A nanobody against a cupin domain-containing protein

A tryptophan side chain marks one part of the site on this target, a cupin domain-containing protein from an Acidimicrobiia bacterium. The rest is largely strand, rich in glycine and dotted with charged residues. The binder is a nanobody of 113 residues, numbered sequentially along its chain, as the target is, and not by an antibody convention. All structures and binding outcomes here are computed, and none has been measured.

Target sequence: MPVIRLEEMPEIAQTGPGLDTIIMKKVIGSSKSDPSFTGPDDTSSLSITHVRVWGQLRRTICNESDRVLFIVEGGGVALVGYEPPQGFKSGDFILIPKGTPYECEGDFTYLVINSPAYREGTDFPA

Starting binder: QVQLQESGGGLVQPGGSLRLSCAASGTILSTHSLGWYRQAPGKERELVASIYSDGFEHYAESVEGRFTISRDNVKNTLYLQMNSLKPEDTAMYYCRDFYEGSWGQGTQVTVSS

Predicted starting complex, target first:
């Protein structure tokens, strides 16, 4: 199905009293490597997840995939690798080469594009 | 150098109101996403309200309907109007400019009951 409708994708949420809000919708990816991906287009070459964040993405590292975060709306601050903190806003892109720890915080919505597709168990605390 | 200075905290009875201010220097807030955080003793700092550059506002469930975030671009100041205050709102309140990543020094709000 060449048109994938975001509102039809299942939510994967981390919410609660006193917790940051992270709501993901996995749009493109590989069910073979990521069991939580149930979307209609199944590929290993890239993955795309729509993510709503209210609060913090805690520091993480992936050694298998390069990542690009495209900021759909809102803003926040990113710490990528050992670079100084950088603010971001709607329309910005954040490049995170594989093996680069990163974290973000704010009130924002983004697409995370991984190449190759995200594989479960490859994000580690850093 | 970016500086944020919170003010307007104090001691208030339950059901009362306070208006917090965050004056900025070294940056212009008008196109930034901004937020108010709070930290109660023994707890992690939490985001309680935010405002996008285009004026959309978002609130923690615990404060929705009672708190209002706003911005005065002429005064380069972020506000938090807090109504119907509860003892659970007692905390140090901090403003943050998400684009610059800056924090203020904090202002104490104490709701005594």
């Amino acid at each position: 199905m060449p048109v994938i409708r975001l509102e039809e994708m299942p939510e994967i949420a981390q919410t609660g009293p006193g917790l940051d809000t992270i709501i993901m919708k996995k749009v493109i990816g590989s069910s073979k490597s990521d069991p939580s991906f149930t979307g209609p287009d199944d590929t290993s070459s890239l993955s795309i997840t729509h993510v709503r964040v209210w609060g913090q993405l805690r520091r993480t590292i992936c050694n298998e995939s390069d990542r690009v975060l495209f900021i759909v709306e809102g803003g926040g601050v990113a710490l990528v690798g050992y670079e100084p903190p950088q603010g971001f806003k709607s329309g910005d892109f954040i490049l995170i080469p594989k093996g680069t720890p990163y974290e973000c915080e704010g009130d924002f919505t983004y697409l995370v594009i991984n190449s190759p597709a995200y594989r479960e168990g490859t994000d580690f605390p850093a | 150098q970016v500086q944020l200075q919170e003010s307007g905290g104090g001691l208030v009875q339950p059901g009362g109101s306070l208006r917090l201010s965050c004056a900025a220097s070294g940056t212009i807030l008008s196109t930034h996403s901004l937020g108010w955080y709070r930290q109660a003793p023994g707890k992690e700092r939490e985001l309680v309200a935010s405002i996008y550059s285009d004026g959309f506002e978002h609130y923690a469930e615990s404060v929705e309907g009672r708190f209002t975030i706003s911005r005065d671009n002429v005064k380069n100041t972020l506000y938090l109007q807090m109504n119907s205050l509860k003892p659970e709102d007692t905390a140090m309140y901090y403003c943050r400019d998400f684009y610059e990543g800056s924090w203020g020094q904090g202002t104490q709000v104490t709701v005594s009951s």

At the start, the binder's framework residues Leu47 and Ala60 rest against that tryptophan, Trp54. In CDR2, Ser50 hydrogen-bonds to it and, along with Tyr52 and His58, to target Asp107. Binder Tyr37 and Arg96 engage target Glu105, and binder Glu44 pairs with target Arg58. Ser33 of CDR1 and Phe98 of CDR3 meet the target's glycines, while binder Tyr99 lies along target Gly87, Phe88 and Lys89. Each variant is made from the running best, initially this design, and compared with it. All substitutions are in the binder.

If Phe98 to Trp goes ahead, the running best is predicted to remain the better binder. The phenyl ring lies on target Gly75, Gly76 and Gly106, where the absence of side chains lets a flat ring approach the backbone. The larger indole may not fit, although the variant has no reliable pose in which to check this.

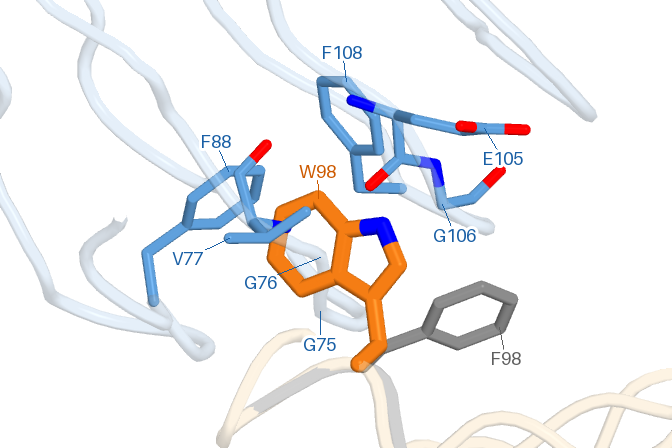
Phe98 to Trp, laid onto the earlier pose, with the old side chain gray, the new one orange and target residues, including Gly75, Gly76 and Gly106, blue. Each close-up shows one of several predicted models, with close polar atoms joined by dashes; the text follows the consensus of the predictions, so the two can differ.

What Ser33 to Ala does to predicted binding is weaken it. The serine sits against target Gly75 and hydrogen-bonds to its backbone. The variant cannot be placed with confidence, but alanine lacks the hydroxyl, so the loss of that bond is a likely cost.

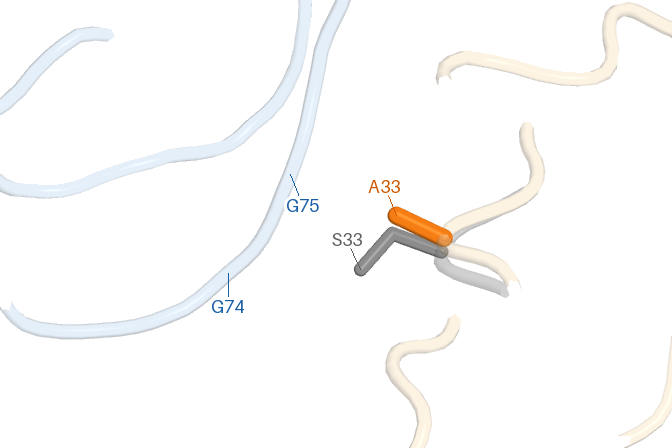
Ser33 to Ala, overlaid on the earlier pose beside target Gly74 and Gly75.

With Ser33 to His, the computed affinity for the target falls. Histidine can form hydrogen bonds, but its ring is probably too bulky or rigid to take serine's place against target Gly75. Its own contacts are uncertain.

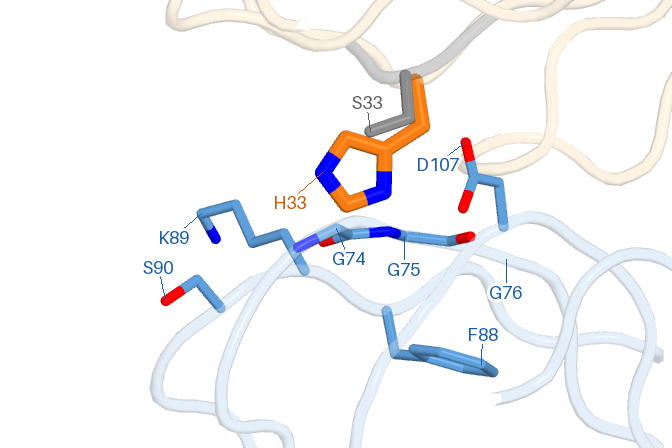
Ser33 to His, overlaid on the earlier pose near target Gly74, Gly75 and Phe88.

What the Leu29 to Ile variant does to modelled binding, relative to the running best, is reduce it. This CDR1 leucine has no lasting contact with the target, and the variant yields no dependable pose, so contacts do not explain the result.

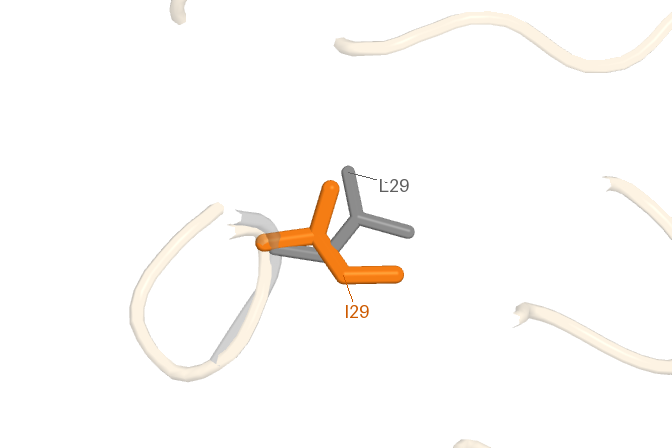
Leu29 to Ile on the earlier pose, with no target residue near enough to draw.

For Ser33 to Asn with Tyr99 to Asp, the prediction is weaker binding. The pair replaces both the hydroxyl bonded to target Gly75 and the CDR3 ring that covers target Gly87, Phe88 and Lys89. Where the new side chains settle is unresolved, and the cost cannot be assigned to either alone.

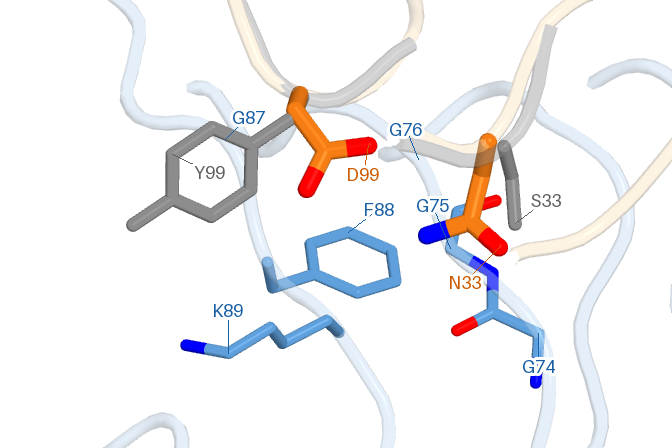
Ser33 to Asn and Tyr99 to Asp, overlaid on the earlier pose near target Gly75, Gly87 and Lys89.

What happens to predicted binding with His58 to Trp is that it goes down. The histidine touches target Asp107 and hydrogen-bonds to it. No trustworthy pose emerges for tryptophan, whose larger ring may hold its hydrogen-bond donor in an unsuitable place for that carboxylate.

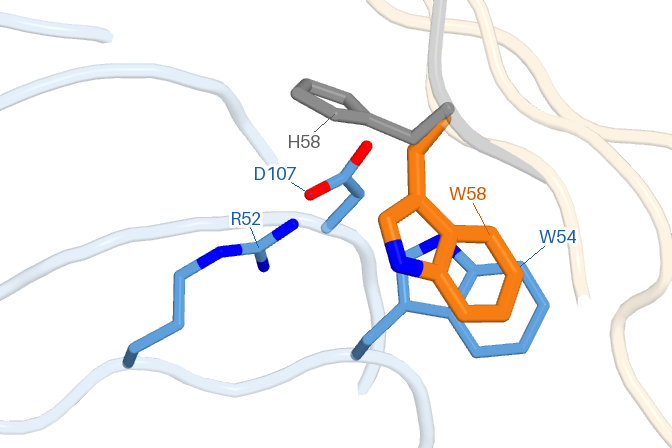
His58 to Trp, overlaid on the earlier pose with target Arg52, Trp54 and Asp107.

If Phe98 to His is made, the running best is expected to keep its advantage. The variant's placement is uncertain, but a smaller, more polar ring would plausibly cover target Gly75, Gly76 and Gly106 less well. Taken with the tryptophan result, this suggests that aromatic character alone is not enough.

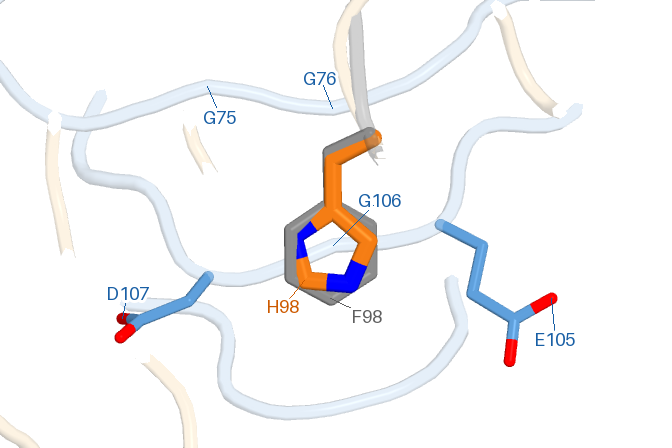
Phe98 to His, overlaid on the earlier pose against target Gly75, Gly76 and Gly106.

The variant combining Tyr52 to Glu, Phe98 to Tyr and Tyr99 to Phe reduces computed binding relative to the running best. Binder Tyr52 lies against target Glu73, Gly74 and Asp107, so a glutamate there would bring negative charge close to acidic side chains. The other substitutions add a hydroxyl at the glycine patch and remove one from the ring beside target Lys89. Repulsion is a reasonable suspect, but without a settled pose or separate variants, any of them could be responsible.

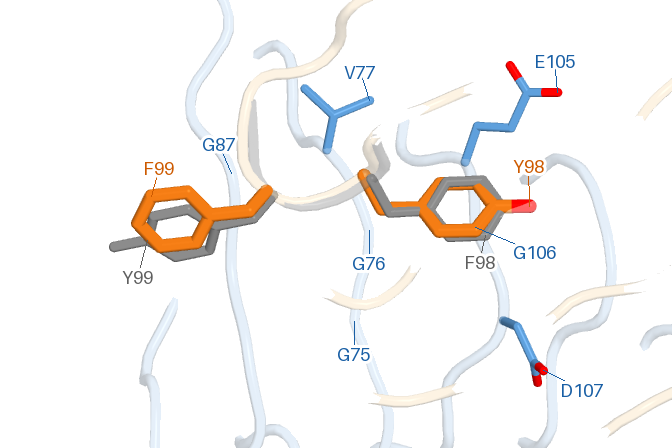
Phe98 to Tyr and Tyr99 to Phe, overlaid on the earlier pose near target Gly75, Gly87 and Gly106.

With Leu34 to Met, Tyr52 to Leu and His58 to Arg, the predicted affinity rises, and all three pass into the new running best. Binder Arg58 forms a salt bridge with target Asp107 where histidine made a hydrogen bond, and it leans on target Trp54, though it also comes near the like charge of target Arg52. Binder Leu52 stays against target Gly74 and Asp107, giving up the tyrosine's hydrogen bond and its contact with Glu73. Position 34, in CDR1, makes no steady contact before or after.

Elsewhere, binder Ser50 trades its hydrogen bond to target Trp54 for packing, binder Ala60 leaves that ring, and binder Tyr37 loses its packing against target Glu105. The new salt bridge may outweigh these losses, but its share of the gain is not isolated.

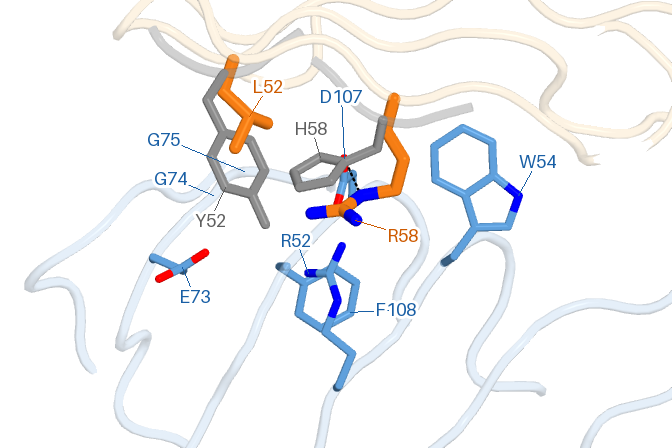
Tyr52 to Leu and His58 to Arg, with target Arg52, Trp54, Gly74 and Asp107.

What the variant with Arg58 to Asn and Phe98 to Asp does to modelled binding is reduce it sharply. Asparagine cannot keep the salt bridge to target Asp107, and aspartate puts a charge where a nonpolar ring covered the target's glycines. Both could be costly, and no convincing pose remains.

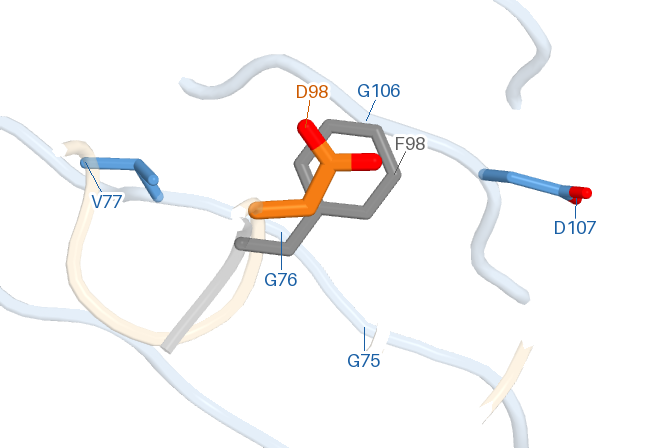
Phe98 to Asp, overlaid on the earlier pose near target Gly75, Gly106 and Asp107.

For His32 to Asp with Leu52 to Thr, the prediction is no real difference, and neither is kept. Position 32, in CDR1, has no steady hold on the target in either form. Threonine only grazes target Gly74 and Asp107, against which leucine packed. Meanwhile the contacts that binder Tyr37, Ser50 and Ala60 had lost return, which may offset the looser fit.

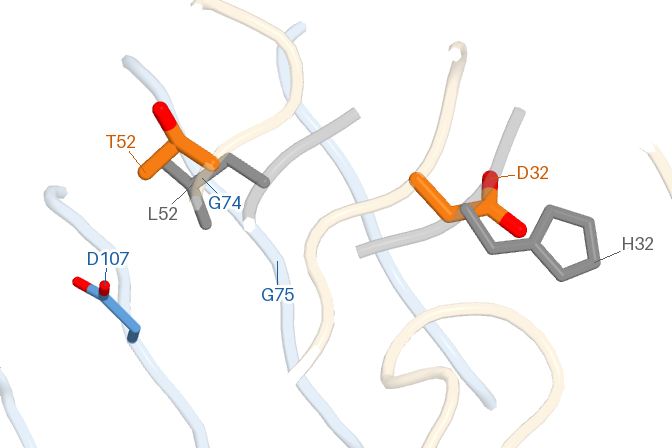
Leu52 to Thr and His32 to Asp, with target Gly74, Gly75 and Asp107.

What happens to computed binding with Phe98 to Thr is that it drops steeply. The variant has no well-defined pose, and a short, branched side chain presumably cannot span target Gly75, Gly76 and Gly106 as the ring does. Here the large loss belongs to position 98 alone.

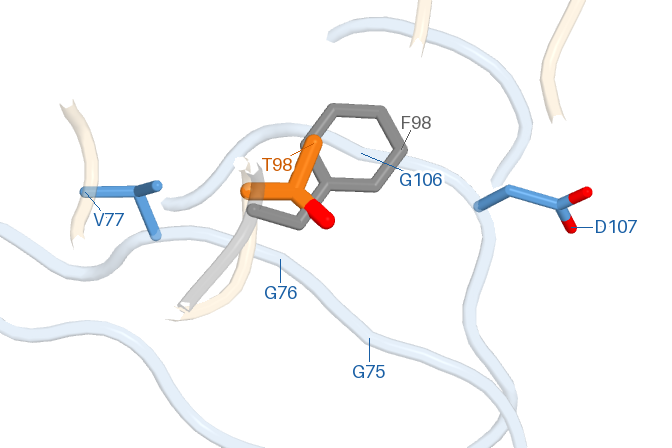
Phe98 to Thr, overlaid on the earlier pose against target Gly75, Gly76 and Gly106.

If Gly101 to Ala goes ahead, the running best is predicted to be far outperformed, and this variant takes its place. The CDR3 glycine only brushes target Val77, whereas alanine packs against both Val77 and Pro85. The added methyl group appears to fill a small space beside these nonpolar side chains. Alanine also restricts the backbone more than glycine does, which may steady the loop.

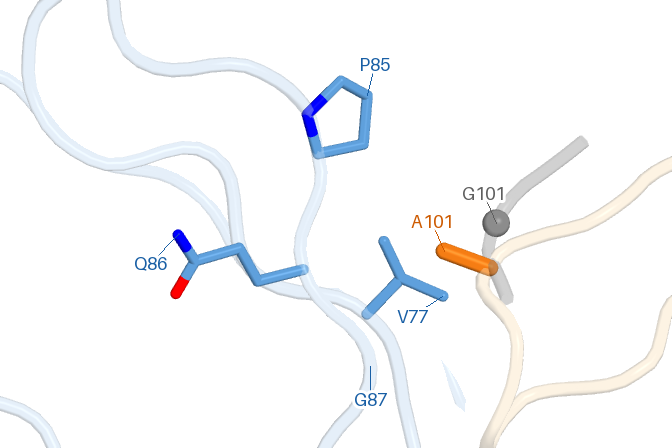
Gly101 to Ala, with target Val77, Pro85, Gln86 and Gly87.

What Ser33 to Asn and Tyr99 to Asp do to predicted binding on this background is strengthen it, and both join the running best. Just before the change, binder Ser33 only skims target Gly74 and Gly75, and binder Tyr99 rests on target Lys89 alone. Asn33 hydrogen-bonds to the backbone of Gly74 and sits against Gly75. Asp99 makes only glancing contact with Gly87 and Lys89, with no salt bridge, though its charge may suit the lysine.

The same pair weakens predicted binding in the starting design. A likely reason for the reversal is that the serine and tyrosine do more at the interface there, so replacing them sacrifices more.

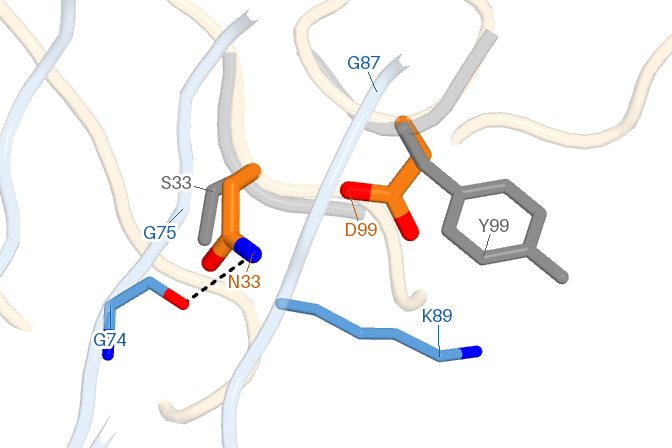
Ser33 to Asn and Tyr99 to Asp, with target Gly74, Gly75, Gly87 and Lys89.

With Glu100 to Thr, the modelled affinity stays about where it was, and the glutamate is retained. Neither side chain holds a contact with the target, which probably explains why this CDR3 position can lose its charge with so little effect.

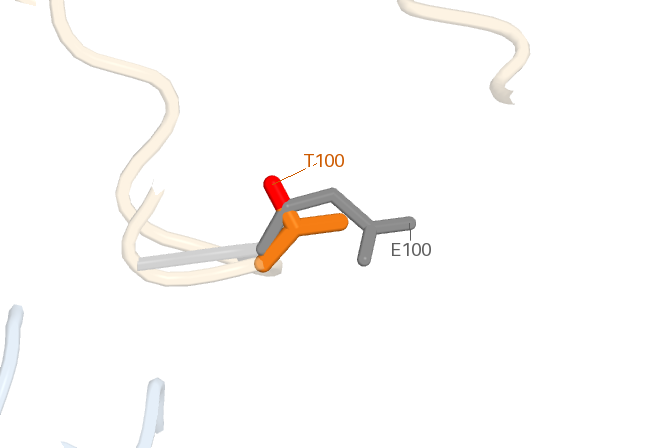
Glu100 to Thr, with no target residue near enough to draw.

What the variant with Ile28 to Asp and Glu57 to Thr does to expected binding is essentially nothing, so the running best stands. These positions, in CDR1 and CDR2 respectively, have no persistent target contact before or after. Belonging to a CDR does not by itself put a residue in the interface.

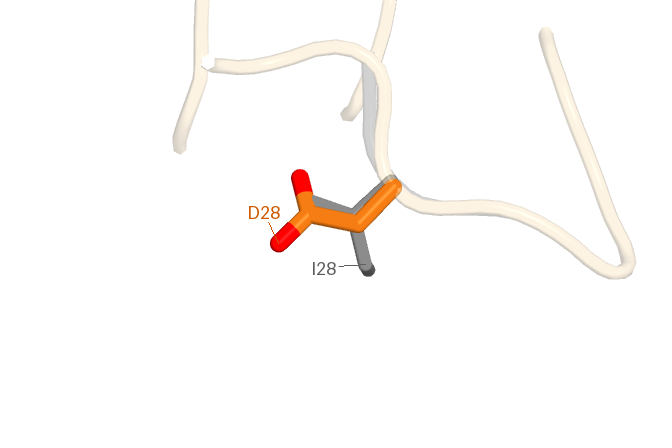
Ile28 to Asp, with no target residue close enough to appear.

For Leu52 to Thr, Arg58 to Ile and Tyr59 to His together, the prediction is much weaker binding, and the variant is set aside. In the running best, binder Leu52 meets target Gly74 and Asp107, and binder Tyr59 just reaches target Trp54. Binder Arg58 lies against target Arg52, Trp54 and Asp107, forming a salt bridge with the last. The variant cannot be reliably positioned. Since threonine at 52 is tolerated in an earlier combination, loss of the arginine is the likeliest cause, although the change at 59 may contribute.

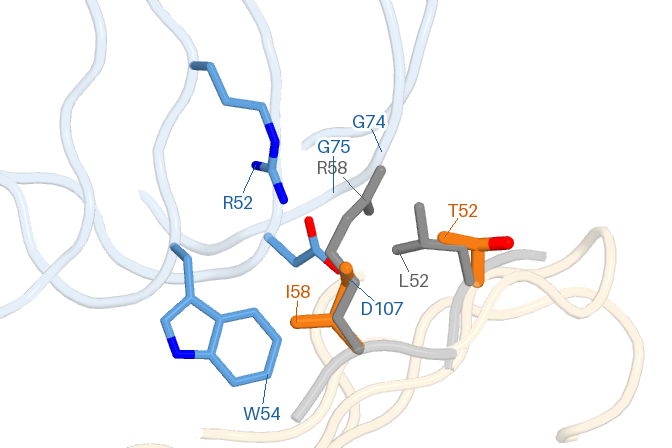
Arg58 to Ile and Leu52 to Thr, overlaid on the earlier pose with target Arg52, Trp54, Gly74 and Asp107.

The best design overall carries Ser33 to Asn, Leu34 to Met, Tyr52 to Leu, His58 to Arg, Tyr99 to Asp and Gly101 to Ala. It is predicted to bind far better than the start, and its interface is modelled with confidence.

Final binder: QVQLQESGGGLVQPGGSLRLSCAASGTILSTHNMGWYRQAPGKERELVASILSDGFERYAESVEGRFTISRDNVKNTLYLQMNSLKPEDTAMYYCRDFDEASWGQGTQVTVSS

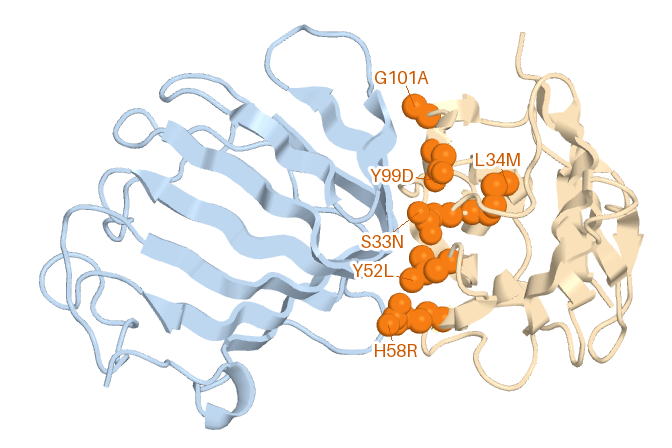
The final complex, with the target pale blue, the binder pale orange and the side chains that differ from the start as orange spheres.

The predictions favor a binder that matches this site closely in side-chain size. The clearest evidence is for phenylalanine at 98, over target Gly75, Gly76 and Gly106, and for alanine in place of glycine at 101, against target Val77 and Pro85. At 33 they favor a compact hydrogen-bonding residue that reaches the target's glycine backbone: serine at first, and asparagine, together with Asp99, in the final design. Arginine at 58, bridging to target Asp107 and resting on Trp54, is favored along with leucine at 52, though only as part of a combination. Binder Tyr37 and Arg96 at target Glu105, binder Glu44 at target Arg58, and binder Leu47 and Ser50 at target Trp54 appear in both the starting and final interfaces but are never varied.

The predictions disfavor a larger, smaller or more polar replacement for binder Phe98, alanine or histidine at 33, tryptophan at 58 and, for reasons unexplained, isoleucine at 29. They also strongly disfavor the combinations that remove binder Arg58. The substitutions tried at 28, 32, 57 and 100 make little difference, so the predicted preferences center on the side chains that face the target's glycines, its Val77 and Pro85, and its Asp107.